# Designing a minibinder against a bacterial DUF1848 protein

The target is a bacterial DUF1848 domain-containing protein.

Target sequence: MKIISASRRTDIPAFYSKWFLNRIRAGFCHWLNPFSKQVYRVLLQPEDCLAIVFWTRNPKPLLPHLDFLTDRGYYFYFHFTMIGYPKAIESSNPPLSVSIDTFKEISEYLSPDRVQWRYDPIVLSDLTPPSFHLQQFDFLSRNL

Starting binder: NDEAVLALLKRVMEEHGDVFKEDKYRAPGEGSASVAELYESIRPIDVDPSASDEEIMRIIRSA

Predicted complex (target, then binder):
């Protein structure tokens, strides 16, 4: 069995949830190793997947499909990236209050130990100095 | 051979439906992955059959 990472570079839950569900229904995907450039056939049946690990800044588009995944026998975890950057830095995120509510919804659906808040990357700029990050981390740690 | 493989994966994606057009939670132009980037994204991780629960959770945390 394998653990399936989906994904640290491409926000599959936010932008490619329909493509992912099509691959789940098909029972396989291809993986292009970015270093070797070799292509591997990846089996995606429930018996092939020890767990699916989602990496996302916005899991909302995937939420309607969690019952389908659960009913088919998949186990899955979320790494939920949440900082609250201004739109000038990250324009595609929901409002921070919506993201907090979504985090709580997933935590109740799965359990607290299956959704992890991640505060990365820490980008330092004129808009996001160290004081911004201290404030945002403190706020989020109290509200999640 | 990388170009031929990438062309095949692009055709497979088109034949299975245009997932980029159907993702209604994305603003136009946002999160535009190339075909190569999308197929790099579902990464399989081998797990030793003898792995402890602690080792499995460590893998999940860094997957």
């Amino acid at each position: 069995m394998k653990i399936i990472s989906a994904s640290r570079r491409t926000d599959i839950p936010a932008f490619y949830s329909k493509w992912f569900l099509n691959r789940i229904r098909a029972g396989f995907c291809h993986w292009l190793n970015p270093f070797s450039k070799q292509v591997y056939r990846v089996l995606l049946q429930p018996e092939d997947c020890l767990a699916i690990v989602f990496w996302t800044r916005n899991p909302k588009p995937l939420l309607p499909h969690l019952d389908f995944l659960t009913d088919r026998g998949y186990y899955f975890y979320f790494h939920f990236t949440m900082i609250g950057y201004p739109k000038a830095i990250e324009s595609s995120n929901p409002p921070l209050s919506v993201s907090i509510d979504t985090f709580k919804e997933i935590s109740e659906y799965l359990s607290p130990d299956r959704v992890q808040w991640r505060y990365d990357p820490i980008v330092l700029s004129d808009l996001t100095p160290p004081s911004f990050h201290l404030q945002q981390f403190d706020f989020l740690s109290r509200n999640l | 051979n990388d170009e031929a493989v990438l062309a095949l994966l692009k055709r497979v994606m088109e034949e299975h439906g245009d997932v980029f057009k159907e993702d209604k939670y994305r603003a136009p132009g946002e999160g535009s992955a190339s075909v190569a980037e999308l197929y790099e994204s579902i990464r399989p991780i081998d797990v030793d059959p003898s792995a402890s629960d602690e080792e499995i959770m460590r893998i999940i945390r860094s997957a």

Every structure and outcome here is a computer prediction, with no experimental confirmation.

## The first two helices

We begin with L to M at position 9, in the binder's first helix, and K to D at position 24, in its second. In their presence, predicted binding is greatly enhanced. M9 rests against target V39, which leucine only grazed, and neighbouring binder residues gain packing too. D24 brushes target W19, N22 and R23, where lysine had no steady partner. An acid plausibly suits R23's surroundings better, but either mutation could be responsible. This becomes the working design.

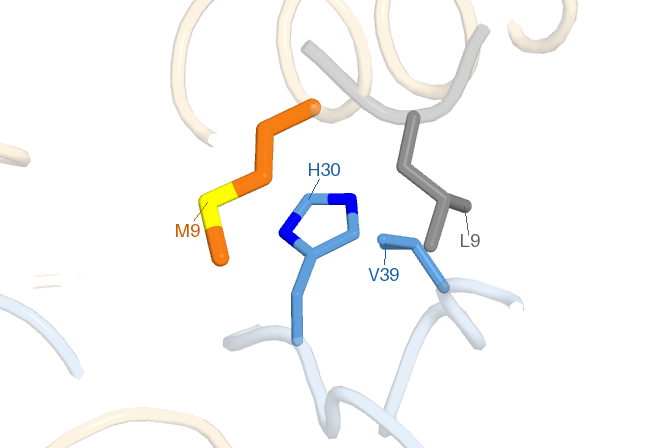
L to M at position 9 near target H30 and V39, with the old binder laid onto the new pose, the old side chain gray, the new one orange and target residues blue. Throughout, dashed lines are the polar contacts of just the one model drawn; only those that persist from model to model count as bonds in the text.

Next come M to A at position 13 and H to N at position 16, both in the first helix. The predicted affinity rises above that of the working design. Alanine gives up methionine's packing on target F28 and most of its contact with H30, while asparagine lies against target R41 as histidine did. Binder D24 gains a hydrogen bond to target N22, so perhaps the smaller side chains let the binder settle differently. We carry both mutations forward.

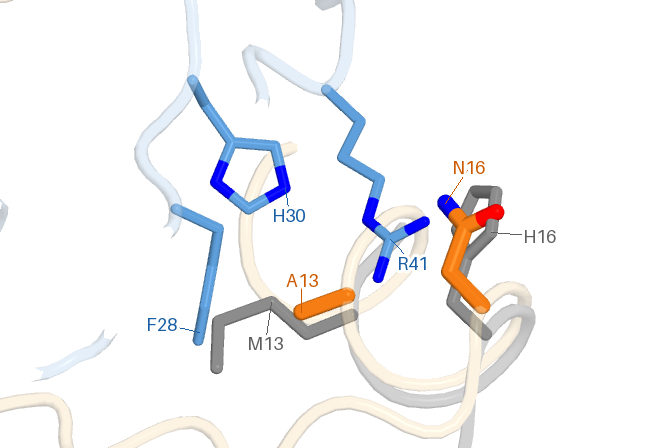
M to A at position 13 and H to N at position 16, with target F28, H30 and R41.

## The central loop, third helix and chain ends

Changing E to I at loop position 30 and E to D at position 40, in the third helix, renders the binder much less potent in the prediction. I30 keeps the backbone hydrogen bond to target F15 and adds packing there. The shorter D40 trades a salt bridge with target K37 for one with R9 and loses its packing on L32, suggesting that reach matters as well as charge. We keep neither.

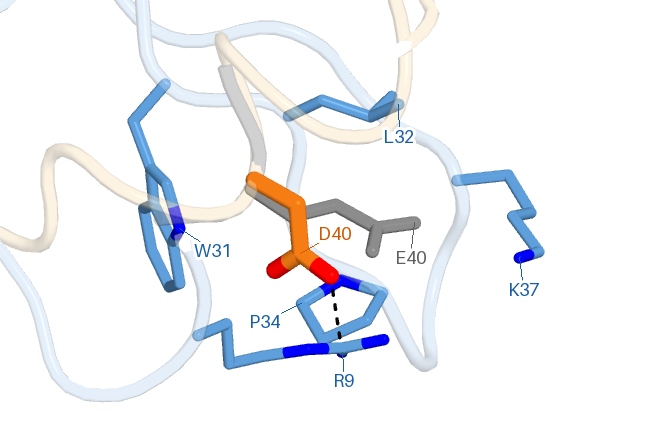
E to D at position 40, with target R9, W31, L32, P34 and K37.

With Y to F at position 39, in the third helix, and A to Q at terminal position 63, modelled binding is diminished. Phenylalanine preserves the packing on target W19 and C29 but, lacking a hydroxyl, loses the hydrogen bond to W19. Q63 still meets target V53 but drops the backbone bond to S5. Either loss could matter, and the working design stands.

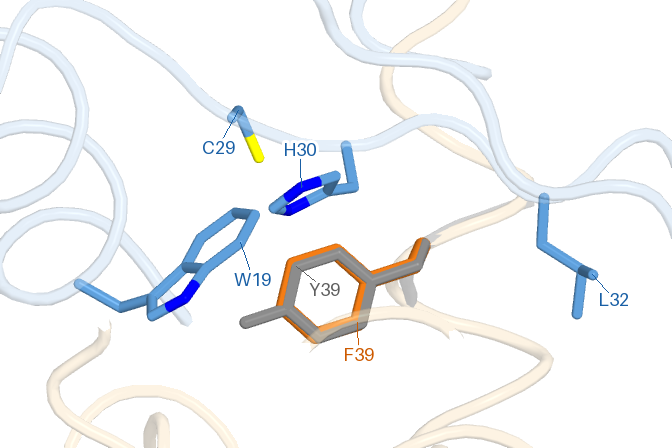
Y to F at position 39, with target W19, C29, H30 and L32.

Now take L to M at position 6, in the first helix, and E to P at position 40. Affinity is expected to sink far below the working design's. The variant cannot be placed reliably on the target, so we have no contacts to read. Binder L6 had no steady partner, whereas E40 had several, and proline can disrupt a helix. That makes P40 the likelier cause, and we drop the pair.

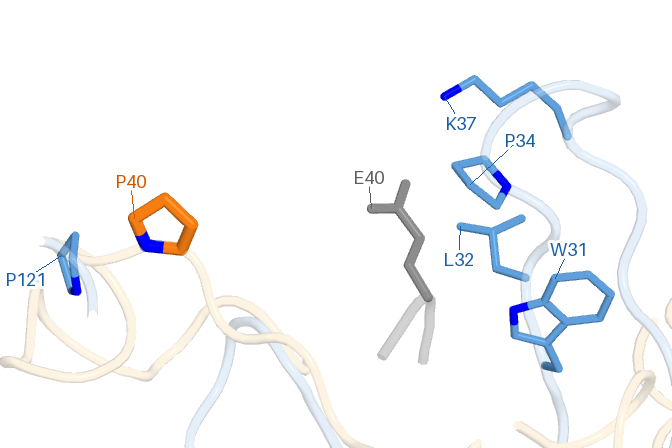
E to P at position 40, laid onto the earlier design's pose, with target W31, L32, P34, K37 and P121.

## The face around target H30, and the binder's strand

D to E at loop position 18 and Y to Q at position 25, in the second helix, make the binder far less potent by prediction. D18 lay against target F28 and formed a salt bridge with R41, while Y25 packed and hydrogen-bonded with target R23 and H30. Neither replacement holds a steady contact, even though glutamate keeps the charge. Both are discarded.

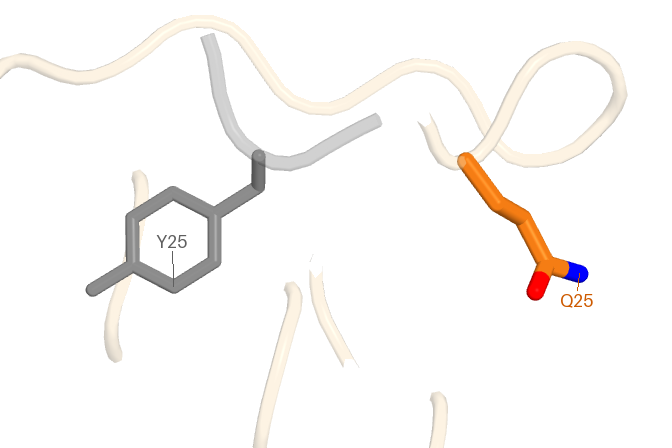
Y to Q at position 25, with the old binder laid onto the new pose and no target residue close enough to draw.

In the presence of V to W at position 12, in the first helix, and R to Y at position 43, in the strand, computed binding weakens. W12 still meets target H30 and V39, and Y43 keeps the backbone pairing with target S5 and the packing on W31. However, binder V5, L8 and N16 lose contacts, perhaps because tryptophan's bulk displaces their helix. The working design stays.

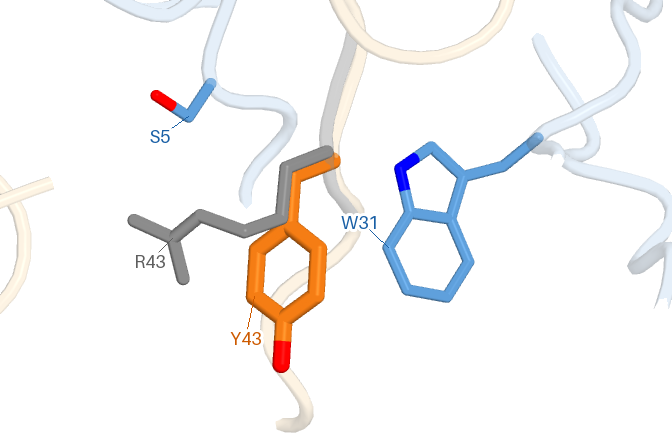
R to Y at position 43, with target S5 and W31.

For M to S at position 9 with V to L at position 47, just beyond the strand, predicted affinity falls. Serine swaps methionine's packing on target H30 and V39 for a hydrogen bond to H30, while L47 meets target I3 and L50 as valine did. The lost nonpolar contact is a plausible cost, and we keep neither mutation.

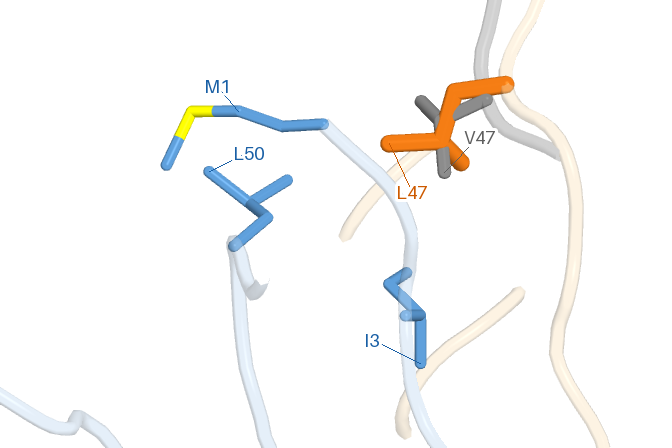
V to L at position 47, with target M1, I3 and L50.

V to L at position 12 and R to Q at position 43 leave the binder about as potent as before in the model. Leucine extends valine's contacts to target Y40 and R41, though binder Y25 stops packing on target H30. Q43 retains the contacts with target S5 and W31, so arginine's charge seems dispensable. With no clear gain, the working design remains.

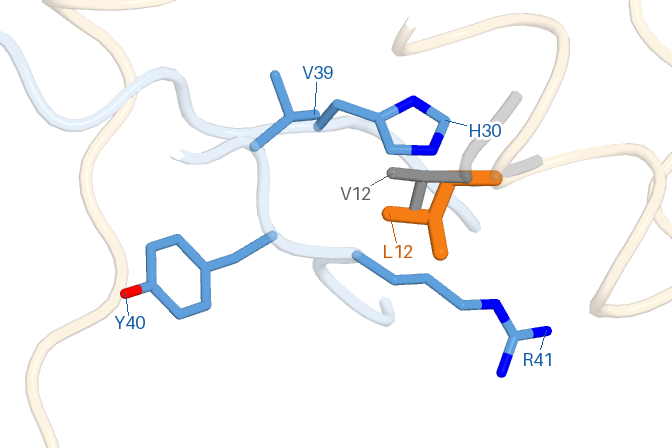
V to L at position 12, with target H30, V39, Y40 and R41.

With M to F at position 9 and E to S at position 40, predicted binding is reduced. F9 adds target L32 to methionine's partners. S40 keeps the backbone bond to target W31 and forms a hydrogen bond to L32's backbone, but loses the K37 salt bridge, which may outweigh those additions. We set both aside.

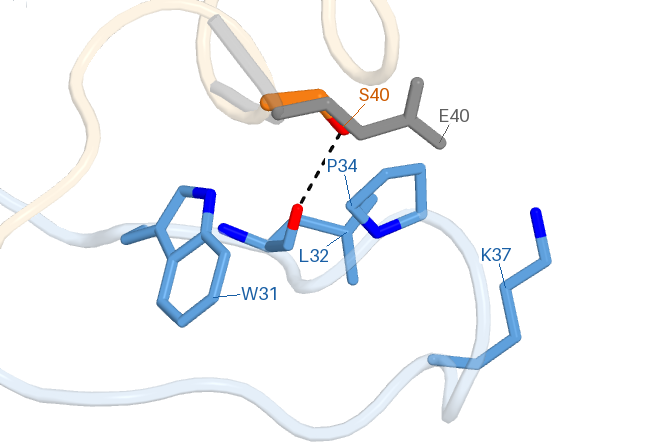
E to S at position 40, with target W31, L32, P34 and K37.

The variant with A to E at position 13 and E to R at position 30 falls far below the working design in expected affinity. E13 reaches target F28 and hydrogen-bonds to H30, which alanine only skimmed, but binder Y25 loses its hold on H30. The two may compete for that histidine. R30 reverses a charge while keeping the backbone bond to target F15. Neither is retained.

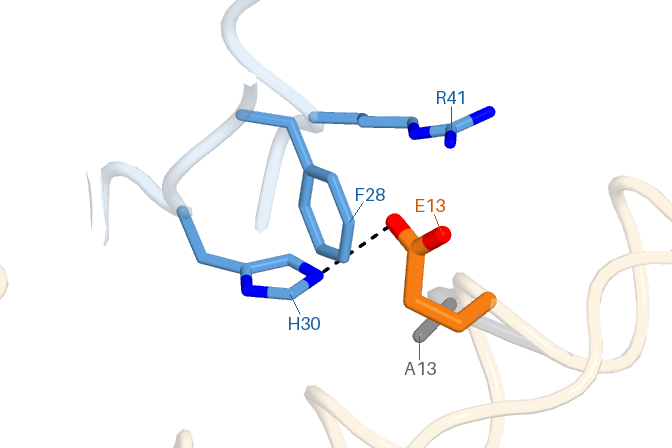
A to E at position 13, with target F28, H30 and R41.

## The target's N-terminal segment

S to D at position 41, in the third helix, and A to L at position 63 lower the binder's predicted potency. Serine bonded to target S7 and T10, and aspartate engages the whole stretch between them, including backbone that suits a carboxylate. L63 shifts its backbone bond from target S5 to R8, and binder S62 loses its own bond to R8. The richer contacts do not readily explain the decline, and we move on without either mutation.

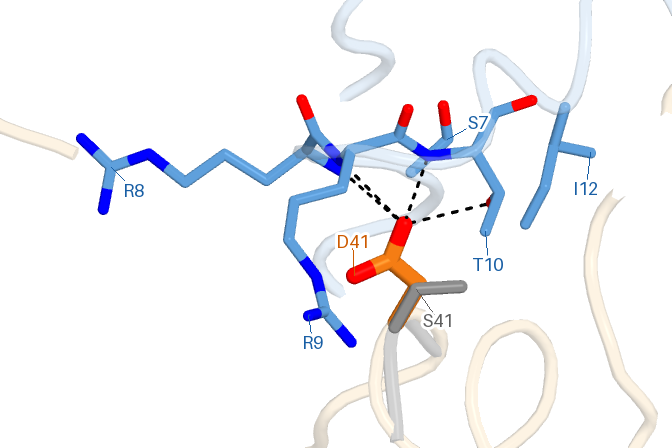
S to D at position 41, with target S7, R8, R9, T10 and I12.

In the presence of M to Y at position 9 and D to Q at position 46, just after the strand, modelled binding drops sharply. Tyrosine keeps methionine's partners, target H30 and V39, though binder Y25 and A27 lose packing. Neutral Q46 gives up the salt bridge to target K2 and only brushes M1 and K2, a likely part of the cost. The working design holds.

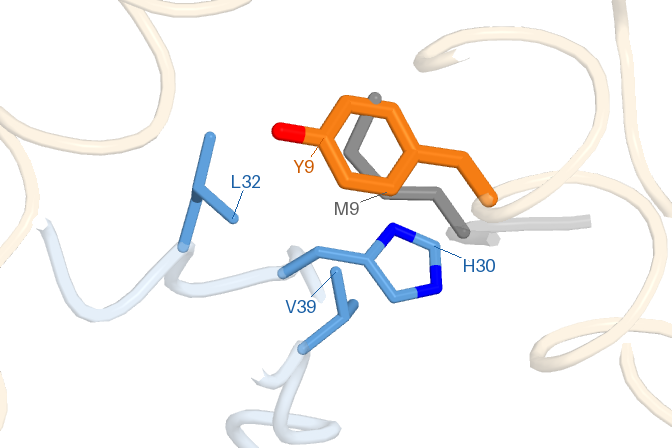
M to Y at position 9, with target H30, L32 and V39.

With G to V at loop position 31 and V to M at position 47, affinity is predicted to sink a long way. V31 touches target F15 but loses glycine's backbone bond to Y16, while M47 keeps target I3 and lets go of L50. Both changes plausibly spoil a close fit, and both are dropped.

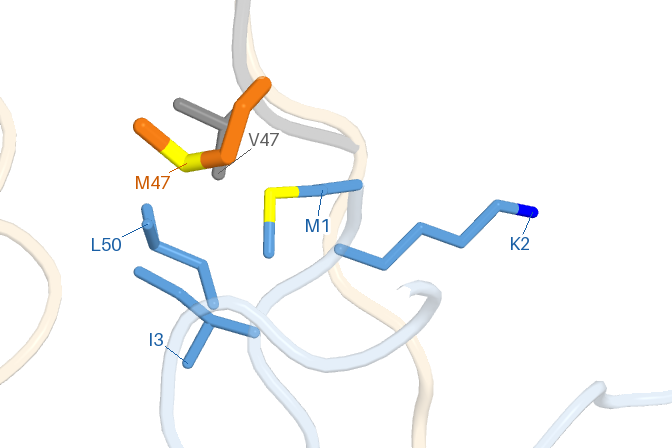
V to M at position 47, with target M1, K2, I3 and L50.

## Around target R23, F15 and Y16

N to D at position 16 and D to N at position 24 render the binder much less potent in the calculation. D16 leaves target R41 for R23, F28 and H30. N24 loses aspartate's salt bridge to target R23 and its bond to N22. The net charge is unchanged, so its placement seems to matter. We keep the working design.

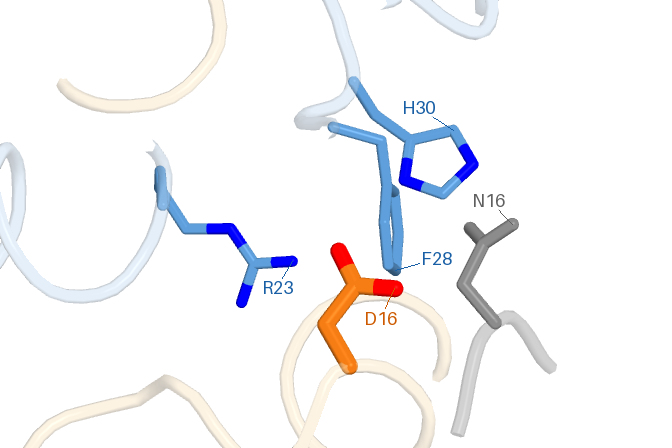
N to D at position 16, with the old binder laid onto the new pose and target R23, F28 and H30.

With E to P at position 30 and E to S at position 40, predicted binding is weaker. Proline lies against target F15, but the backbone bond is gone, perhaps because proline has no amide hydrogen. S40 keeps glutamate's contacts with target W31, L32 and P34, yet again lacks the K37 salt bridge. Neither goes forward.

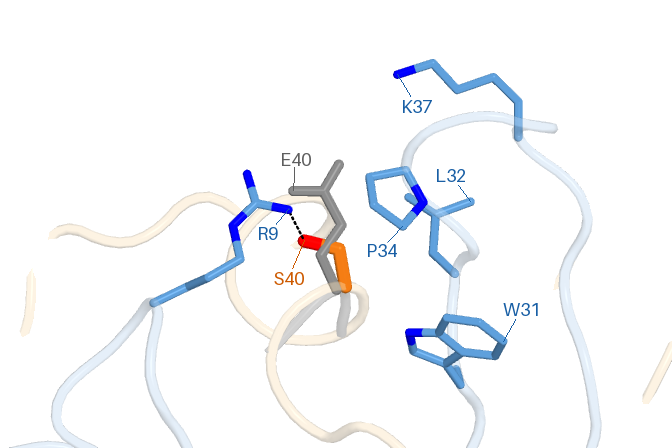
E to S at position 40, with target R9, W31, L32, P34 and K37.

For G to A at position 31 and A to V at position 33, both in the central loop, computed affinity ends up far below the working design's. Both new residues touch target Y16, but both positions lose their backbone bonds to it, and position 33 also leaves target T10. The loop seems to need small residues to approach closely, so we discard these too.

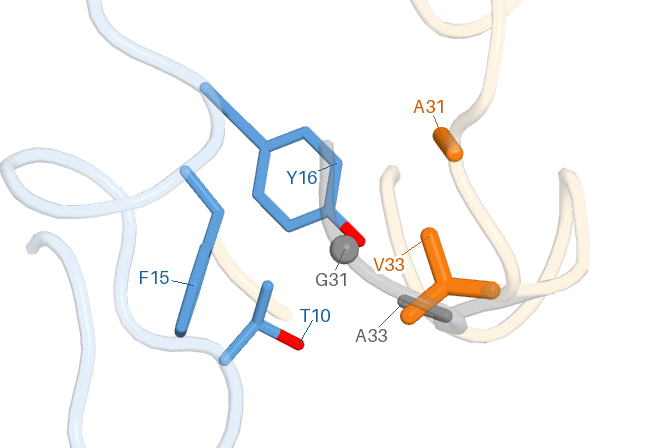
A to V at position 33 and G to A at position 31, with target T10, F15 and Y16.

## What this target wants

The best design carries L to M at position 9, M to A at 13, H to N at 16 and K to D at 24. Its predicted binding is far stronger than the starting binder's, with a confidently modelled interface.

Best design: NDEAVLALMKRVAEENGDVFKEDDYRAPGEGSASVAELYESIRPIDVDPSASDEEIMRIIRSA

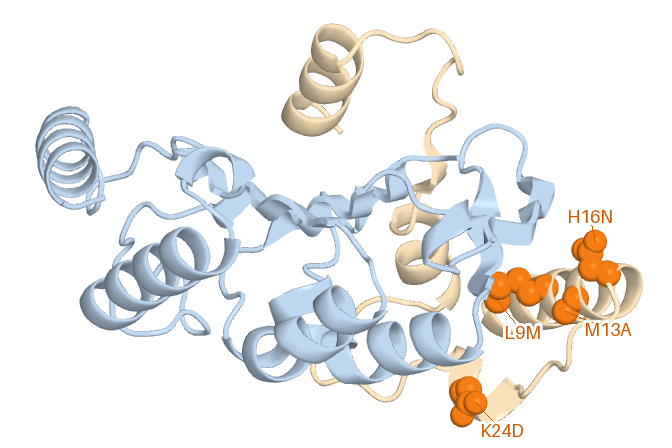
The whole final complex, with the target pale blue, the binder pale orange and side chains that differ from the start as orange spheres.

Because mutations came in pairs, preferences at single positions remain inferences. The predictions favor medium-sized nonpolar side chains at binder positions 9 and 12, against target H30 and V39, with a small residue at 13 and asparagine at 16. They favor tyrosine at 25 and 39, where it both packs and hydrogen-bonds, and a compact loop, with binder G31 and A33 offering their backbone to target Y16.

Acids are favored where they meet the target's positive charges: binder D18 with target R41, D24 with R23, E40 with K37 and D46 with K2. Binder positions 43 and 45 pair through the backbone with target S5 and I3. Nonpolar binder L38, I42, V47, I56, M57, I59 and I60 supply much of the remaining packing, though of these only V47 is varied here.

The predictions argue against removing those acids or changing their length, replacing binder E30, enlarging positions 31 and 33, putting proline at 40, or placing aromatic rings at 9 and 12. Extra contacts at one position often come with losses elsewhere, so judge each mutation across the whole interface.